The starting design was a 65-residue minibinder of three helices, modelled against an integrase SAM-like N-terminal domain-containing protein from Rubripirellula lacrimiformis. Every structure here was computed, so each effect on binding should be read as a prediction.

Target sequence: MSVELFRQRLSRAQLHPNDLAWMPQWFDEYARLQQDDGEPLKVETSRVLAFLRSLRDRGVPAWQRLQAARAVEWYQALVLRNDEVDFVHFKQKLGELAELEKRARVAVENGGGMPGEGLPGLIDPNEPAAVRKMRARMRVLHHPKSTEQAYVGWLVRFIRHLDDENVDKYGEPEIGQFLTELAVVGEVTAGTQNQALAALLFFFGVTGRLDGTSNGRFSCPHQFEVCPQIRSSDLKPRGRGNGL

Starting design: MSEEERRSRSFRKAVRLIRHFIRRAKEQGDRDQLATLKAVVEEMRKVGTPSEKRELDALLDEIDS

The predicted pose of the binder on its target:
């Protein structure tokens, strides 16, 4: 009941459809940790800590634990309609940890990026904007996770080839050079080259055409700071938290 | 620039890219690449305006011709 009510109220919040798919899944993870609870399911500081700790113990990276905390925060706001748990400190600490983990990964990175498979499909806010857009668009269109991973892998390799995250300003010459390099230097099969081409053309043809974030709608942001409906400041009217 | 103008410019860029690769694949007789391009155009159709869908149908006809 709590999960279904949460899904229903999320659908009315004008969130990106991808957010509608995974936010209830993170809340369901929280709910399964609670035993013998009444309806609606409660949100308490001790339960949130136990939930986040359980994810940490399972090896869930801080950026995903941050998104899990936001899902519970959204549930508290939309279903319980209270602010009993102040998520500002949780989100701030997890955000700091996510930055440290990102820096550590870059320091030892030699390739082989790891998307968040097997867990509810949150998008890492530290990935390049083009990559985040591609993930979001593929999820809206209900592509399998394996296809998303393959396409994102190709886009990341293309970004490396360009040495520039601003993919939108490039086109046919750069795509052609990349494909030629794959065939000649990388010695990839024709099928693999076609997969690379499909991924890149999907980025330009499908991903670039759904940009709605600049007009203030909630349909795009996965980043907690740019979600106006549930940001900490939006949940903390006058006379709350540290501002009291 | 308006979001509609940006969308239109992005759409025209994508169509130019895809048409380039359609023509190259036809010159090379690469039927597997043409099938790949067709799948991409179909994905674009799913999110296209009525006007964009008409242009994308023309690309599909070009692939099949």
């Amino acid at each position: 009941m709590s999960v279904e009510l949460f899904r229903q109220r999320l659908s009315r919040a004008q969130l990106h459809p991808n957010d509608l798919a995974w936010m209830p899944q993170w809340f369901d993870e929280y709910a399964r940790l609670q035993q013998d609870d009444g309806e609606p399911l409660k949100v308490e500081t001790s339960r949130v800590l136990a939930f986040l700790r359980s994810l940490r113990d399972r090896g869930v990276p801080a950026w995903q634990r941050l998104q899990a905390a936001r899902a519970v925060e959204w549930y508290q706001a939309l279903v319980l309609r209270n602010d009993e748990v102040d998520f500002v400190h949780f989100k701030q600490k997890l955000g700091e940890l996510a930055e440290l983990e990102k820096r550590a990964r870059v320091a030892v990175e030699n390739g082989g990026g790891m998307p968040g498979e097997g867990l509810p499909g949150l998008i890492d806010p530290n990935e390049p904007a083009a990559v985040r857009k591609m993930r979001a668009r593929m999820r809206v269109l209900h592509h399998p996770k394996s296809t998303e991973q393959a396409y994102v892998g190709w886009l990341v390799r293309f970004i490396r080839h360009l040495d520039d995250e601003n993919v939108d300003k490039y086109g046919e010459p750069e795509i052609g050079q990349f494909l030629t390099e794959l065939a000649v230097v990388g010695e990839v099969t024709a099928g693999t080259q076609n997969q690379a081409l499909a991924a890149l053309l999907f980025f330009f043809g499908v991903t670039g055409r759904l940009d709605g974030t600049s007009n203030g709608r909630f349909s795009c942001p996965h980043q907690f700071e740019v979600c106006p409906q549930i940001r900490s400041s939006d949940l903390k009217p006058r006379g709350r938290g540290n501002g009291l | 620039m308006s979001e509609e103008e940006r969308r239109s410019r992005s759409f025209r860029k994508a169509v130019r890219l895809i048409r380039h690769f359609i023509r190259r694949a036809k010159e090379q007789g690469d039927r597997d690449q043409l099938a790949t391009l067709k799948a991409v155009v179909e994905e674009m159709r799913k999110v296209g305006t009525p006007s964009e869908k008409r242009e994308l149908d023309a690309l599909l006809d070009e692939i099949d011709s």

The binder laid its first two helices across a mostly helical face of the target. (Residues numbered up to 65 are the binder's, and all higher numbers are the target's.) From helix 1, L17, I18 and F21 covered a hydrophobic patch formed by I175, L197, L201 and F204. Beside them, K13 hydrogen-bonded to the backbone of D168 and Y170, and H20 to E172. Helix 2 ran from Q33, hydrogen-bonded to N194, through T36, V40 and M44, which rested along A198, L201 and G205, to V47 against L141. The target's R209 lay against F11, close to the like-charged R7, and formed a salt bridge with E52 of helix 3. This design was the first baseline, and each variant was compared with the baseline of the moment.

F11→H, in helix 1, left the modelled interface about where it was. Histidine lay against the target's R209 as phenylalanine had. Both offer a flat ring to the arginine, and the more polar one apparently served as well. The baseline kept F11.

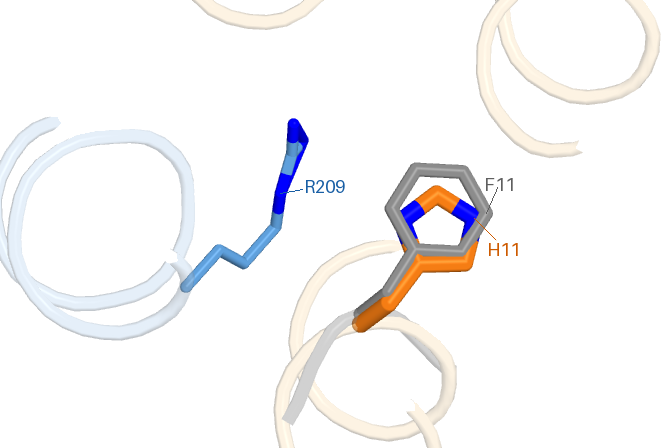
F11→H beside the target's R209, with the old side chain in gray, the new one in orange and the target's residues in blue. These views use one predicted model apiece and draw its polar contacts as dashes; the text goes by what most predictions agree on, which may be fewer bonds.

With L17→K, the variant scored far below the baseline. Leucine had reached from helix 1 to G171, E172, I175 and F204, whereas the lysine variant could not be placed on the target with confidence. The likely cause was the cost of burying a charge against I175 and F204, which the nearby acidic E172 did not appear to offset. Leucine stayed.

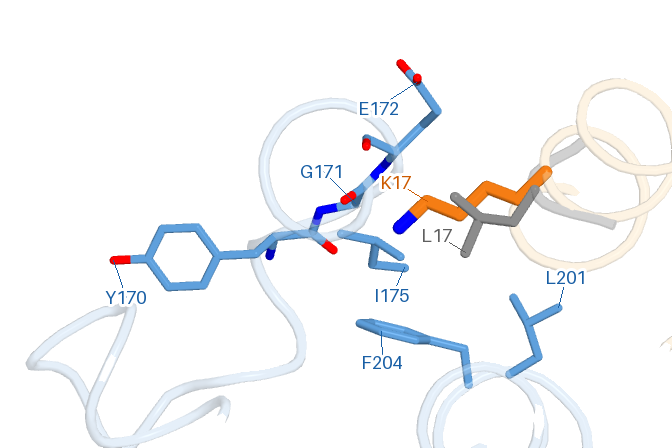
L17→K, with the variant laid onto the earlier design's pose, among the target's Y170, G171, E172, I175, L201 and F204.

D32→E made no appreciable difference to the prediction. This helix 2 position only grazed the target's N194, with either acid. An extra methylene preserved the charge and found no new partner, and the substitution was not kept.

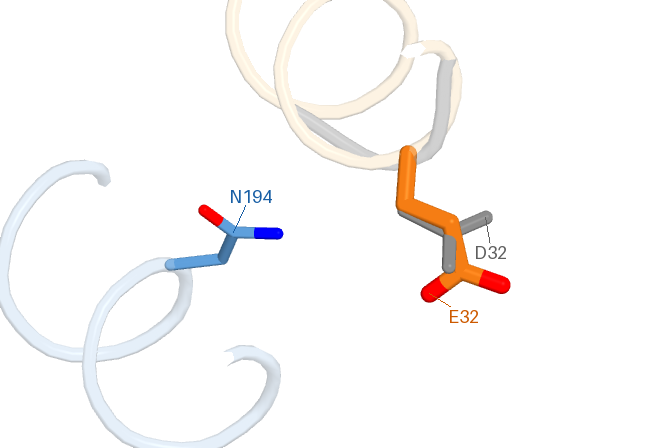
D32→E near the target's N194.

The modelled interface deteriorated with F11→M. Where the ring had rested on R209, methionine made only glancing contact with F204 and G205. A flexible side chain may have settled poorly here, although the lost contact alone does not establish the cause. The baseline was unchanged.

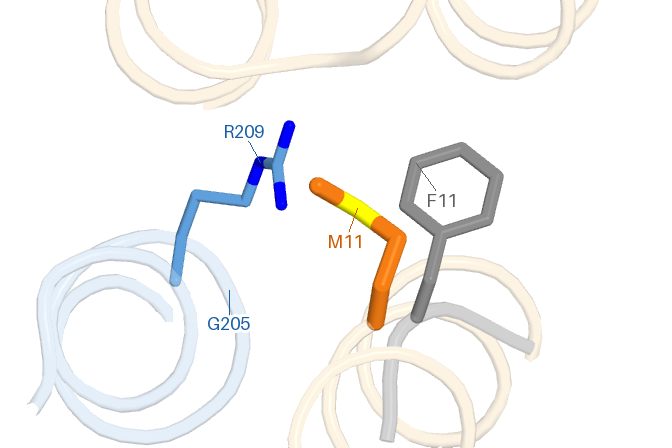
F11→M with the target's G205 and R209.

E52→S scored below the baseline. The glutamate on helix 3 had formed a salt bridge with R209, which the short, neutral serine scarcely reached. Elsewhere, the binder's R7 left the vicinity of R209 and paired with D211, while E43 stopped packing against F202. The new ion pair did not make up the difference, suggesting that an acid within reach of R209 was useful in this design. E52 was retained.

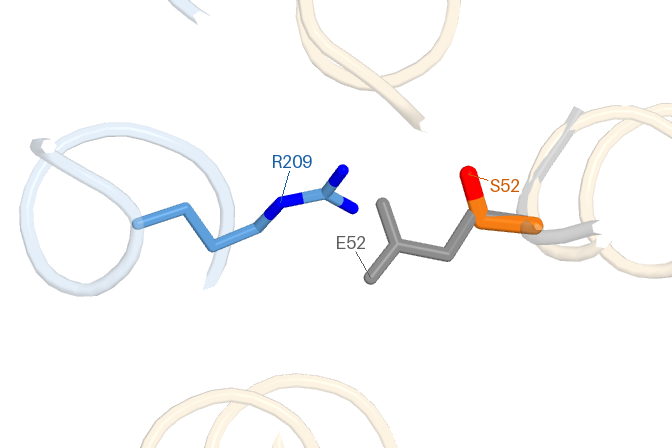
E52→S and the target's R209, with the old binder laid onto the new pose.

After F21→V, the modelled interface deteriorated sharply. The phenylalanine in helix 1 had spanned I175, L197 and L201, but valine reached only L197. The disturbance spread along the helix: L17 lost G171 and F204, and H20 lost its hydrogen bond to E172. New contacts appeared nearer the N terminus, with R7 on R209 and both S10 and A14 at F204, without rescuing the variant. Valine is hydrophobic but was probably too small to fill the site and hold the helix in place. F21 remained.

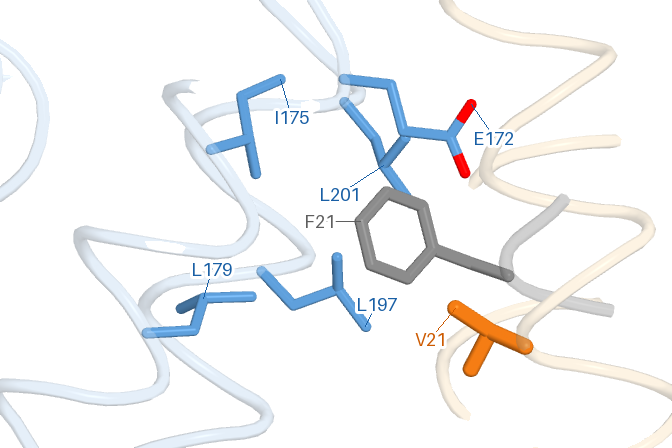
F21→V among the target's E172, I175, L179, L197 and L201.

Q33→R improved the modelled interface. Glutamine, early in helix 2, had hydrogen-bonded to N194 and packed against both N194 and L197. Arginine kept the hydrogen bond and the contact with L197, though it no longer packed on N194. Its long aliphatic stem and polar tip plausibly suit a spot where hydrophobic surface meets a polar rim, but no added contact accounted for the gain. This variant became the baseline.

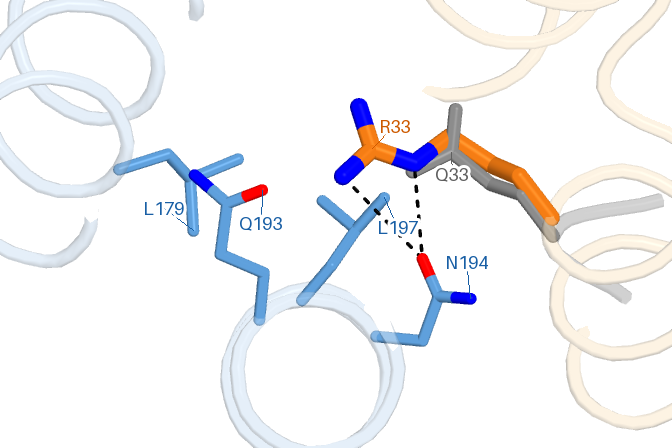
Q33→R with the target's L179, Q193, N194 and L197.

L17→I, made on top of R33, scored above the new baseline. Isoleucine held on to G171, E172 and F204 and gave up leucine's contact with I175. Around it, R16 gained a salt bridge with E172, while S10 stopped packing on R209 and F21 on L201. The β-branched side chain kept the position hydrophobic and may have seated helix 1 a little differently, letting R16 reach the glutamate. Whether the benefit came from shape or from that ion pair could not be separated. I17 was carried forward with R33.

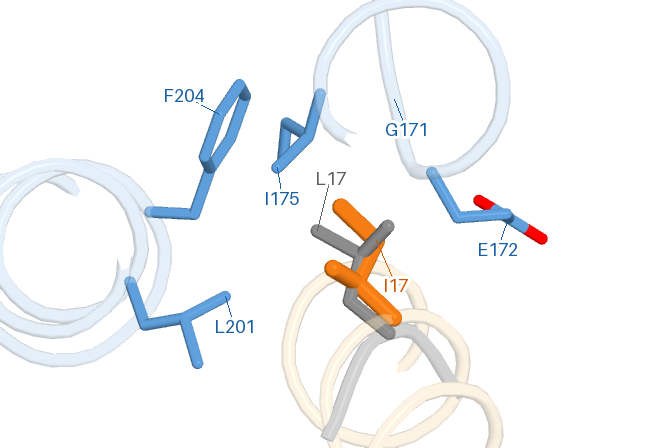
L17→I among the target's G171, E172, I175, L201 and F204.

F11→S scored level with this baseline. Serine made only slight contact with R209, and the binder's R7 came close to that like charge. Since the ring could be removed without evident cost, its packing on R209 seemed dispensable, at least alongside I17 and R33. The earlier setback with methionine was therefore hard to attribute simply to losing the ring, and it remained unexplained by the contacts. The baseline retained F11.

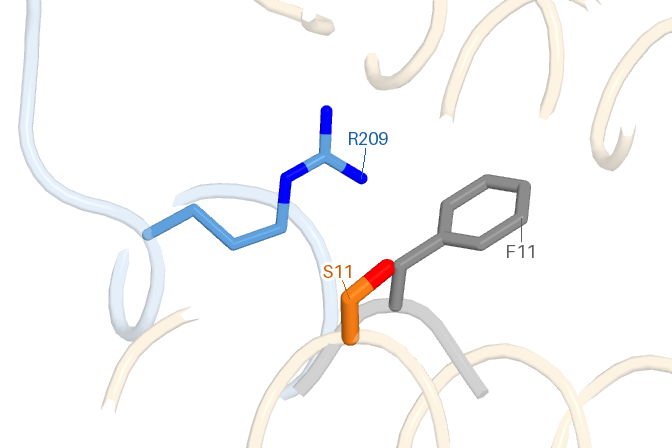
F11→S beside the target's R209.

The prediction hardly moved with E62→L. Neither side chain, near the end of helix 3, made any lasting contact with the target. Trading a charge for a hydrophobic group offers little to an interface when there is nothing to bury it against, and the substitution was set aside.

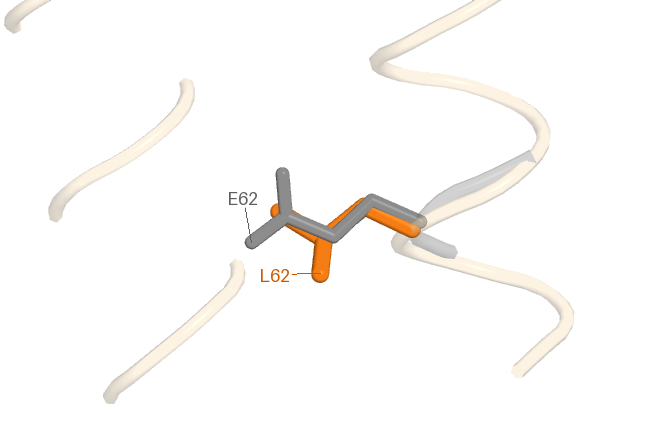
E62→L, with no target residue close enough to be drawn.

S10→G also scored on a par with the baseline. Serine in helix 1 had brushed F204 and G208, and glycine brushed F204 and R209. The binder's R6 picked up a salt bridge with D211, to no net benefit. Glycine tends to destabilize helices, but no penalty showed in the modelled interface. S10 stayed.

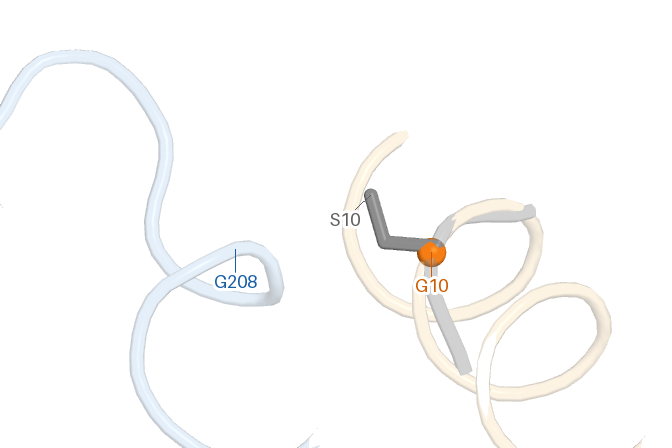
S10→G near the target's G208.

With V47→T, the modelled interface held steady. Valine, at the end of helix 2, had packed against L141. Threonine, similar in shape but carrying a hydroxyl, hydrogen-bonded to R209 instead. E43 also regained contact with F202, while R7 approached R209. A small hydrophobic contact seemed to have been exchanged for a polar one of similar value, and valine was kept.

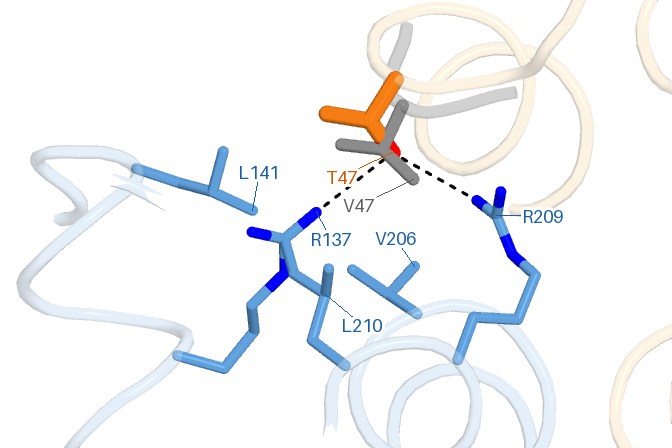
V47→T among the target's R137, L141, V206, R209 and L210.

G48→A, in the loop after helix 2, scored about the same as the baseline. Glycine had just touched R209, and alanine had no consistent contact with the target. R209 lost both its hydrogen bond to the backbone of M44 and its salt bridge with E52, and it lay closer to R7. That these losses cost so little tempered the lesson of E52→S: the salt bridge was apparently not essential in every setting. The loop kept its glycine.

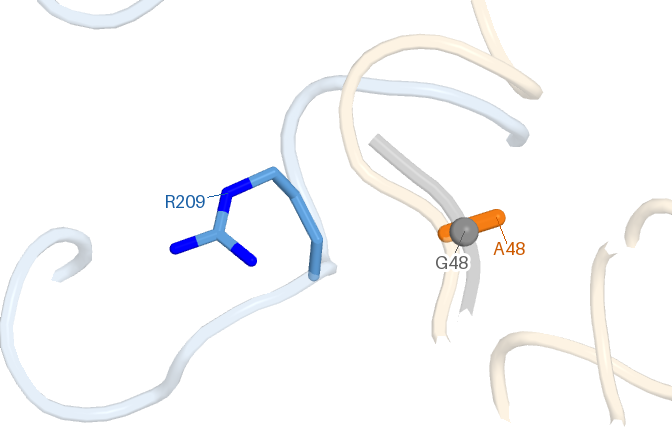
G48→A near the target's R209.

E3→Q had a negligible effect on the modelled interface. The glutamate at the start of helix 1 had sat near the target's acidic D211, whereas glutamine lightly touched G212. That removed one like-charge pairing, but another appeared between R7 and R209. The two may have cancelled, or both may have been too exposed to solvent to matter. The substitution was not adopted.

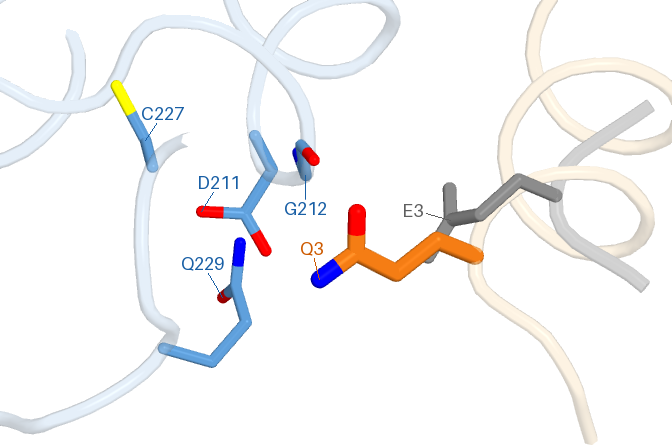
E3→Q with the target's D211, G212, C227 and Q229.

F21→N scored far below the baseline. In that baseline the ring rested on E172, I175 and L197, and with asparagine no reliable pose emerged. A small polar amide would leave this hydrophobic surface poorly covered and find few hydrogen-bonding partners there. Together with the valine result, this pointed to a need for a large nonpolar side chain. Phenylalanine was retained.

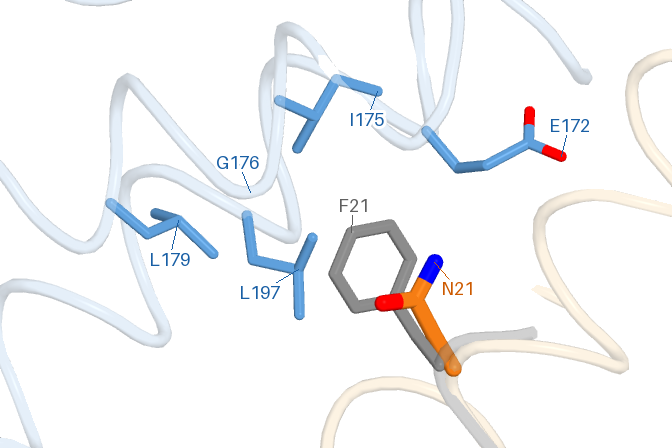
F21→N, with the variant laid onto the earlier design's pose, among the target's E172, I175, G176, L179 and L197.

The best design overall carried Q33→R and L17→I. It scored above the starting design, and its interface was predicted with confidence.

Final design: MSEEERRSRSFRKAVRIIRHFIRRAKEQGDRDRLATLKAVVEEMRKVGTPSEKRELDALLDEIDS

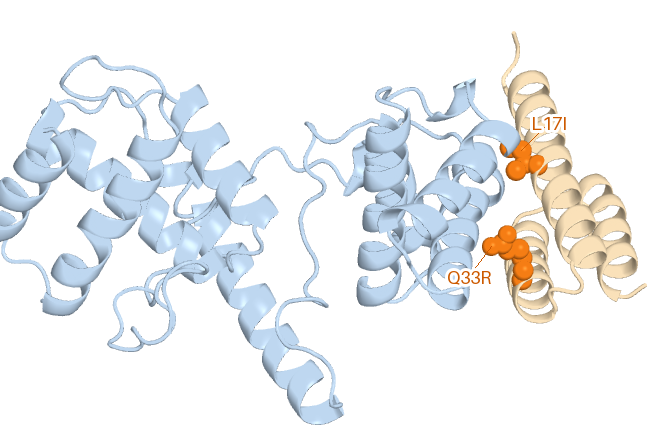
The whole final complex, with the target in pale blue, the binder in pale orange and the side chains that differ from the start as orange spheres.

For this target, the predictions favored a binder that covered the hydrophobic patch of I175, L197, L201 and F204, with positions 17 and 21 as the most sensitive anchors tested. Position 21 called for a large hydrophobic side chain such as phenylalanine. Position 17 called for a branched aliphatic one, with isoleucine preferred to leucine. I18, T36, V40 and M44 completed the packing and K13 held the target's backbone, though none of these was varied. At the rim, the models preferred arginine to glutamine at position 33, beside N194 and L197, and the best design paired R16 with E172. Near R209 they favored glutamate over serine at position 52, even though its salt bridge was not always needed.

The predictions argued most strongly against a charge at position 17 and a small or polar side chain at position 21, and less strongly against methionine at position 11. The substitutions tried at positions 3, 10, 32, 47, 48 and 62 were tolerated but brought no predicted gain.